User: Which surface does this nanobody cover on its target, a nuclear transport factor 2 family protein from an Actinomycetes bacterium?

Target: MFGVMNADAAARRWIDAWSRSWRELDADLLQPIYTPETVHRSHPFREPGNPIDYARWALAEEEGEPEVWMGEPVVAGDRAAIEWWAVVTENGKEVSLAGTSIVRFGADGRAVEQTDYWGHAEGSIRPFKGWGQTPSGSGPTPAP

Starting nanobody: EVQLVESGGGLVQAGGSLRLSCVASGIFVEFNRLAWYRQPPGNERDWVATIYLVSTKYADSVKGRFTVSRDNAKNTLYLQMNSLEPEDTATYYCWDDDNKIWGQGTLVTVSS

The predicted pose of the binder on its target:
């Protein structure tokens, strides 16, 4: 009931917050989508921690204007899988990041658990055609 | 559990070379922001070099002489130190910035 509709809305709030936070290099924009108790693994092989602290750490070395793409969320129950892609500059070198965040939402739509799965490549690699779209191809992808 | 174990320190004459190793467990070196620091006798720990993803950075005092690298298959971080000088004498530590964990250190002594 409310969990299904809430998770889709919660995922889109998460997408909006992260899109802004990353592009503006401002981790404080993430405050509304997390709780003090949120358990976040920024990679499955990393220890859990606070997602806002992680974002401050991760964005601190990024330069200029990061390019960020978010895919259409895939929702099941109170969880969403959200694909993302970024091209960032760190210490004068471009790096491409692409991954998926698995997020479980609480009743109020804030993330209670999150694990990020991602890889990286040297240089500026942008999303391939059709990346992040709904399988039916009906929804427009905001970028590129 | 995250654990970092340094090795490769020792006594070397000025102008010589050493390679330090830091074997990691509980993380994968490919994905973590990893660094070398050094603590000269009677001084505080000083940053030496950092490696993260495709990026490397070095303190001015070691640029051109030291190289940080990693071997993902061995889950090991390296510091290649060339053209060593007496002021490079220190205990060298590896550091995992993701988890805020230090290794136990390895002593490098550079004699004139």
């Amino acid at each position: 009931m409310f969990g299904v509709m809430n998770a889709d809305a919660a995922a889109r709030r998460w997408i909006d917050a992260w899109s802004r936070s990353w592009r503006e290099l401002d981790a404080d924009l993430l405050q509304p989508i997390y709780t003090p108790e949120t358990v976040h693994r920024s990679h499955p092989f990393r220890e859990p921690g606070n997602p806002i602290d992680y974002a401050r750490w991760a964005l601190a070395e990024e330069e200029g204007e990061p390019e960020v793409w978010m895919g259409e969320p895939v929702v099941a129950g109170d969880r969403a899988a959200i694909e993302w892609w970024a091209v960032v500059t760190e210490n004068g070198k471009e790096v491409s990041l692409a991954g998926t965040s698995i997020v479980r939402f609480g009743a109020d739509g804030r993330a209670v658990e999150q694990t990020d799965y991602w890889g990286h490549a040297e240089g500026s690699i942008r999303p391939f055609k059709g990346w992040g779209q709904t399988p039916s191809g009906s929804g427009p992808t905001p970028a590129p | 559990e995250v654990q970092l174990v340094e090795s490769g320190g020792g006594l070397v004459q000025a102008g010589g070379s050493l390679r330090l190793s830091c074997v990691a467990s509980g993380i994968f070196v490919e994905f973590n922001r990893l660094a070398w620091y050094r603590q000269p006798p009677g001084n505080e720990r000083d940053w030496v070099a950092t490696i993260y993803l495709v990026s490397t950075k070095y303190a001015d005092s070691v640029k051109g002489r030291f190289t940080v690298s990693r071997d993902n298959a061995k889950n090991t971080l390296y510091l290649q130190m060339n053209s060593l000088e007496p002021e490079d004498t220190a205990t060298y530590y590896c550091w995992d910035d993701d988890n805020k964990i230090w290794g136990q250190g390895t002593l490098v002594t550079v004699s004139s």

Model: It covers a patch of strands, loops and helix, where aromatic side chains lie among charged ones. Every structure and outcome here is computed, and none is measured. Numbering runs sequentially along each chain, without an antibody scheme.

User: The first design combines the binder replacements p.Tyr52Ala and p.Thr56Ala in CDR2. Tyr52 packs against target Trp57 and Glu90, while Thr56 makes a backbone hydrogen bond to target Asn91. What happens?

Model: It scores level with the start, which remains the running best. Ala52 only grazes Glu90, but Ala56 keeps the backbone bond. New contacts, including a salt bridge from binder Arg33 to target Glu61, may compensate.

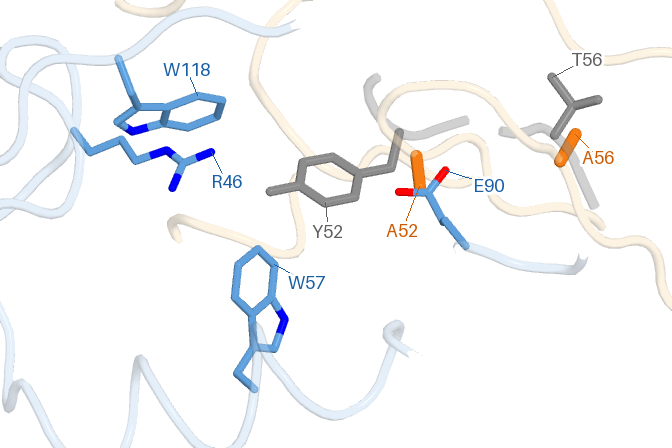
Replacements p.Tyr52Ala and p.Thr56Ala near target Trp57 and Glu90, with old side chains gray, new ones orange and target residues blue. In every panel, a dashed line is a polar contact in that particular model; a bond that most other predictions lack is treated as absent in the text.

User: Binder Leu53, in CDR2, rests against Trp118 and His120 on a target strand. What about p.Leu53Trp?

Model: It scores far below the start. No reliable pose emerges, so crowding by the large indole is only a guess.

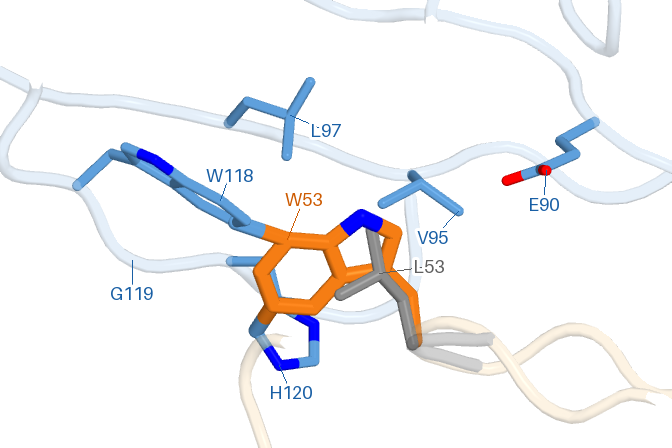
Replacement p.Leu53Trp beside target Trp118 and His120.

User: And p.Leu53Ser, against those same rings?

Model: That is expected to reduce affinity greatly, again without a dependable pose. A small polar side chain probably cannot supply leucine's hydrophobic packing.

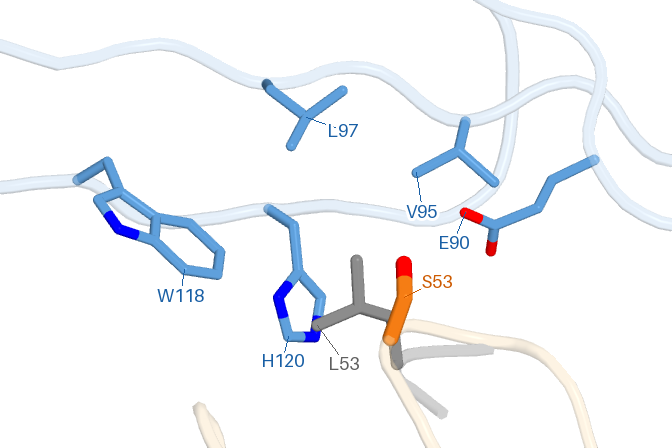
Replacement p.Leu53Ser beside target Trp118 and His120.

User: In CDR1, binder Phe28 lies against target Phe45, a loop residue. How does p.Phe28Tyr fare?

Model: Predicted affinity is about unchanged, so the start stays. Tyrosine meets Phe45 too, and its hydroxyl seems to add nothing.

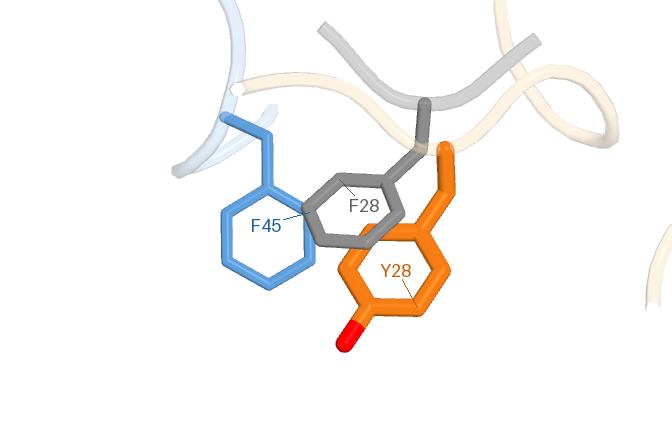
Replacement p.Phe28Tyr beside target Phe45.

User: Suppose p.Tyr52Gln accompanies p.Leu53Ser, changing the residues that touch target Trp57, Glu90, Trp118 and His120?

Model: The pair scores far below the start and yields no trustworthy pose. Ser53 alone does likewise, so glutamine's own effect is hidden.

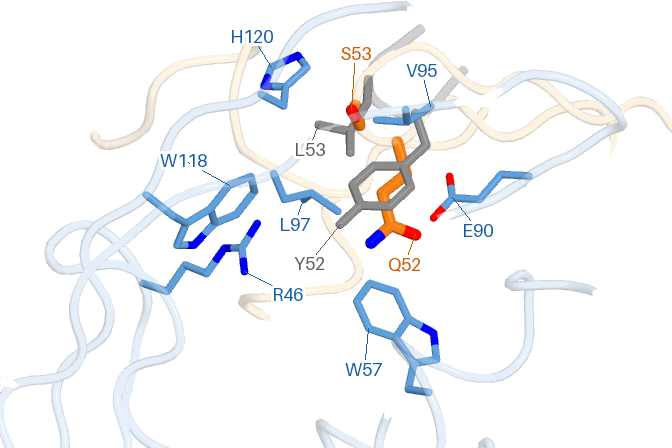
Replacements p.Tyr52Gln and p.Leu53Ser near target Trp57, Glu90, Trp118 and His120.

User: In CDR3, binder Asp97 hydrogen-bonds to target Trp57, on a helix. Binder Asp98 packs against Trp57 and target Arg46, forming a salt bridge with the latter. What do p.Asp97Ser and p.Asp98Tyr do together?

Model: This design scores above the start and becomes the running best. Ser97 retains the hydrogen bond, while Tyr98 keeps the packing and trades the salt bridge for a hydrogen bond to target Glu47's backbone. Binder Arg33 and Ser55 gain bonds to the backbones of target Trp57 and Glu90 respectively, although binder Phe31 leaves target His120. A ring may suit this site better than a charge, but neither replacement can be credited alone.

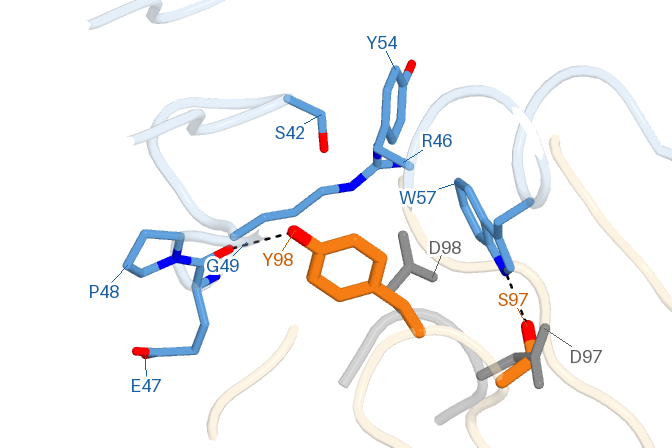
Replacements p.Asp97Ser and p.Asp98Tyr near target Arg46, Glu47 and Trp57.

User: With those in place, what about p.Phe28Val, at the contact with target Phe45?

Model: It is expected to enhance affinity, and joins the running best. Valine still touches Phe45. A compact side chain may fit more easily, though the contacts don't explain the gain.

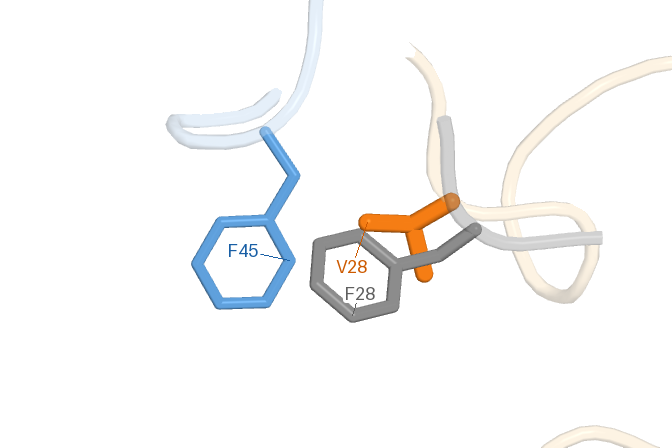
Replacement p.Phe28Val beside target Phe45.

User: Binder Arg33, in CDR1, now packs against target Trp57, bonds to its backbone and forms a salt bridge with target Glu90. Leu53 still meets target Trp118 and His120. What if p.Arg33Ile comes with p.Leu53His?

Model: The result scores far below the running best. Ile33 keeps only the packing, and binder Tyr52 loses a hydrogen bond to target Arg46. His53 keeps both ring contacts, reaches target Leu97 and bonds to Glu90. Losing arginine's polar links or making position 53 polar could each be responsible.

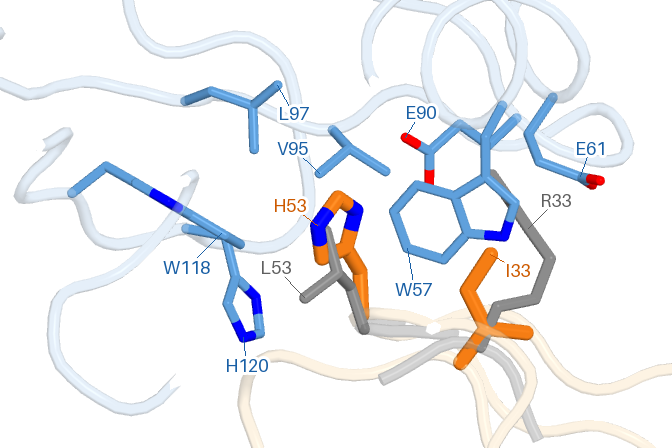
Replacements p.Arg33Ile and p.Leu53His near target Trp57, Glu90, Trp118 and His120.

User: How about p.Leu53Phe, facing target Trp118 and His120?

Model: It is expected to reduce affinity sharply. Phenylalanine adds contacts with target Val95 and Leu97, but binder Val54 loses Val95 and binder Ser55 loses its bond to target Glu90. The ring may displace its neighbors, suggesting that shape matters as well as hydrophobicity.

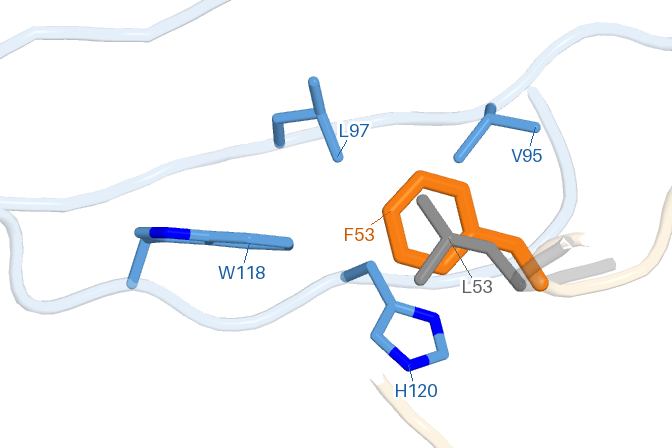
Replacement p.Leu53Phe among target Val95, Leu97, Trp118 and His120.

User: Binder Asn32, in CDR1, just brushes target Arg46, and Ser97 bonds to target Trp57. What follows from p.Asn32Ser with p.Ser97Glu?

Model: Together they score below the running best. Ser32 has no lasting contact, Glu97 hardly reaches Trp57, and binder Arg33 and Ser55 lose their bonds to the target backbone. Glutamate may be too long for the Trp57 bond, though its effect is not isolated.

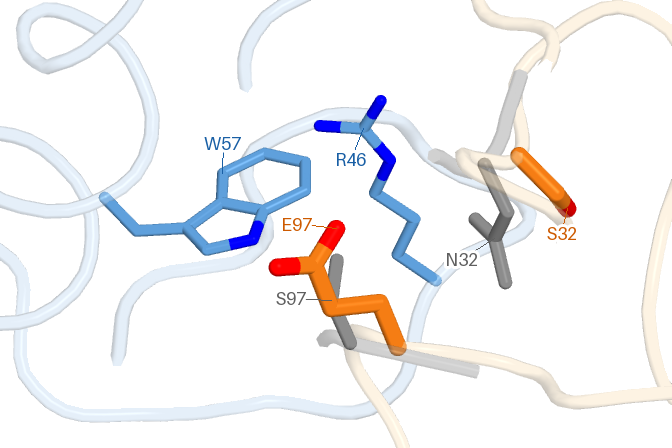
Replacements p.Asn32Ser and p.Ser97Glu near target Arg46 and Trp57.

User: Binder Tyr98 leans on target Trp57 and bonds to target Glu47's backbone. What does p.Tyr98Phe do?

Model: It scores about the same, so tyrosine stays. Phenylalanine packs against target Arg46, Glu47 and Trp57 without that bond, suggesting the ring matters more than the hydroxyl.

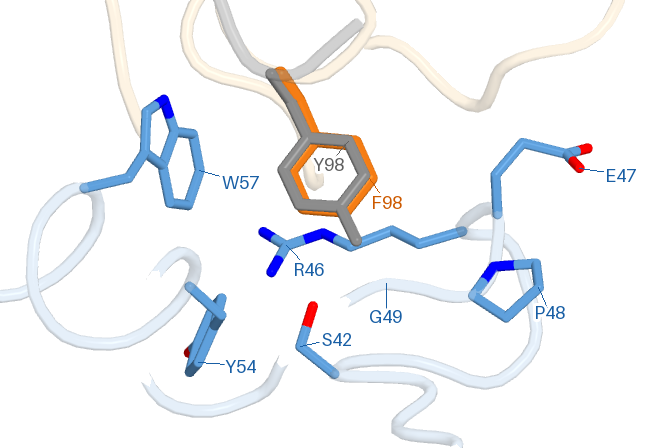
Replacement p.Tyr98Phe near target Arg46, Glu47 and Trp57.

User: And p.Leu53Ile with p.Tyr98His, where leucine touches target Trp118 and His120, and tyrosine target Glu47 and Trp57?

Model: That design scores far below the running best. Ile53 keeps only His120, His98 meets target Arg46 and Trp57 without the Glu47 bond, and binder Ser55 parts from target Glu90. Since Phe98 manages without that bond, isoleucine's different branching is a plausible cause, but histidine may contribute.

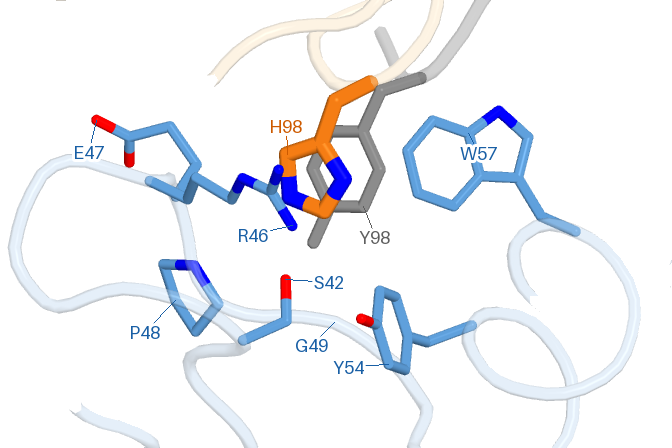
Replacement p.Tyr98His near target Arg46, Glu47 and Trp57.

User: What about p.Ser97Gly, at the hydrogen bond to target Trp57?

Model: It is expected to reduce affinity. Glycine scarcely touches Trp57, so the missing hydroxyl likely matters, and the loop may also become more flexible.

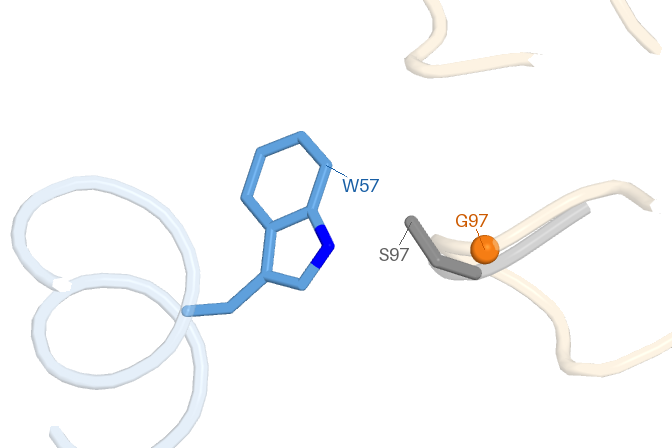
Replacement p.Ser97Gly beside target Trp57.

User: Binder Val28 sits against target Phe45. How does p.Val28Tyr compare?

Model: Tyrosine scores below the running best, though it still contacts Phe45. This fits the earlier hint that a compact side chain suits the position better than either ring.

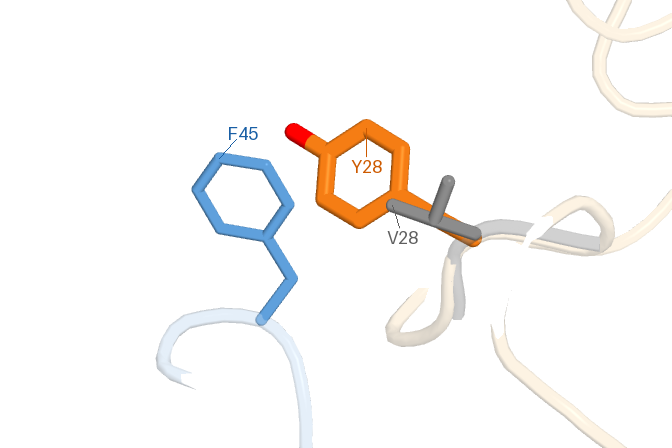
Replacement p.Val28Tyr beside target Phe45.

User: Binder Tyr52 currently bonds to target Arg46 and packs against target Trp57. What comes of p.Tyr52Trp?

Model: The replacement is expected to reduce affinity. Tryptophan keeps the Trp57 contact but bonds to target Glu90 instead of Arg46. Since alanine was tolerated in an earlier pair, excess bulk may matter more than the lost bond.

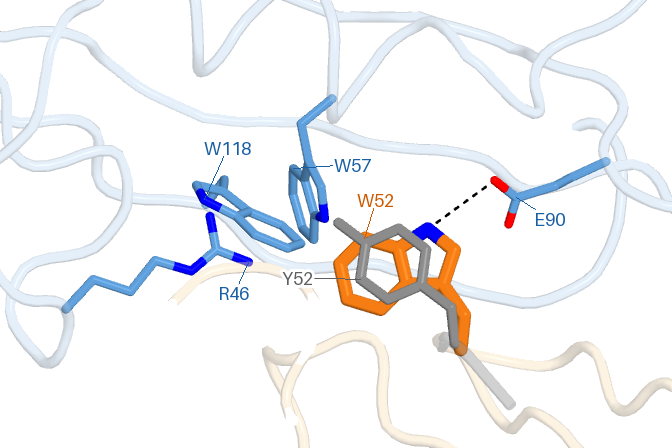
Replacement p.Tyr52Trp near target Arg46, Trp57 and Glu90.

User: Binder Ser55, in CDR2, touches target Glu90 and bonds to its backbone. What about p.Ser55Thr?

Model: It scores on a par with the running best, which keeps serine. Threonine retains the packing without the bond, and binder Arg33 gains contact with target Glu61. That bond therefore seems dispensable.

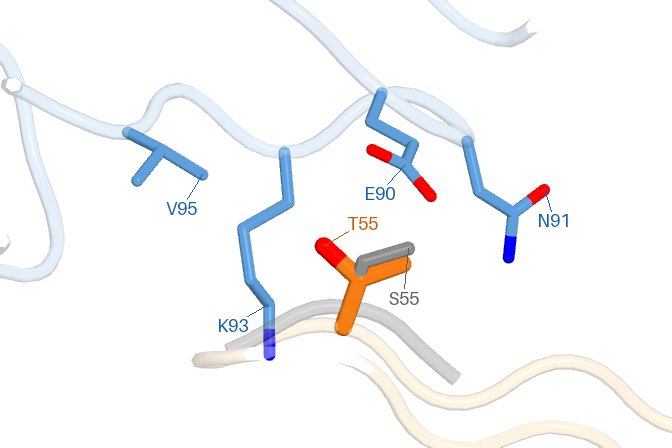
Replacement p.Ser55Thr near target Glu90 and Asn91.

User: Binder Phe31, in CDR1, packs against target His43, Phe45 and Trp118, with a backbone bond to target Arg46. How does p.Phe31Ile do?

Model: It scores above the running best and takes its place. Isoleucine gives up Phe45 but keeps the rest. A smaller aliphatic group may settle better among these rings, though the contacts alone don't show why.

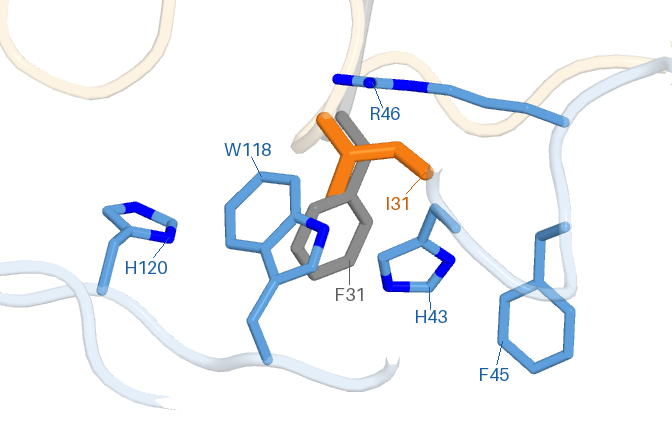
Replacement p.Phe31Ile among target His43, Phe45, Arg46 and Trp118.

User: Which design is best overall?

Model: The one carrying p.Phe28Val, p.Phe31Ile, p.Asp97Ser and p.Asp98Tyr. It scores far above the start, with a confidently predicted interface.

Final nanobody: EVQLVESGGGLVQAGGSLRLSCVASGIVVEINRLAWYRQPPGNERDWVATIYLVSTKYADSVKGRFTVSRDNAKNTLYLQMNSLEPEDTATYYCWDSYNKIWGQGTLVTVSS

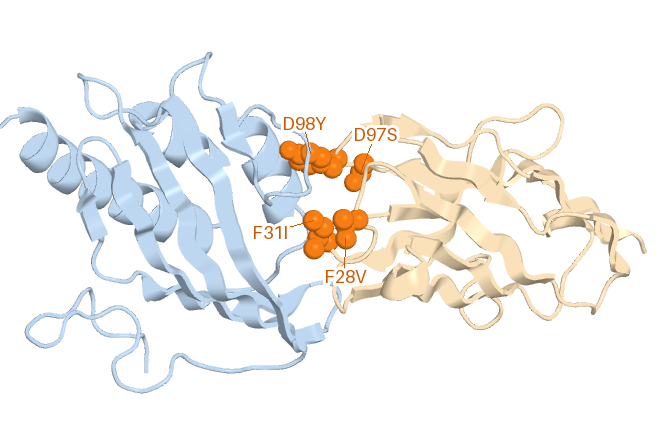
The final complex, with the target pale blue, the binder pale orange and side chains differing from the start as orange spheres.

User: So what does this target want from a binder?

Model: Above all, the predictions favor leucine at binder position 53, against target Trp118 and His120. They prefer compact hydrophobic groups in CDR1: Val28 against target Phe45, and Ile31 against target His43 and Trp118. In CDR3, they favor a short hydrogen-bonding residue at 97 and tyrosine or phenylalanine at 98, both meeting target Trp57.

Binder Arg33 and Lys57 form modelled salt bridges with target Glu90 and Glu61 respectively, though neither is varied alone. Position 55 accepts serine or threonine. The predictions argue against replacing Leu53, rings at 28, tryptophan at 52, and glycine or probably glutamate at 97.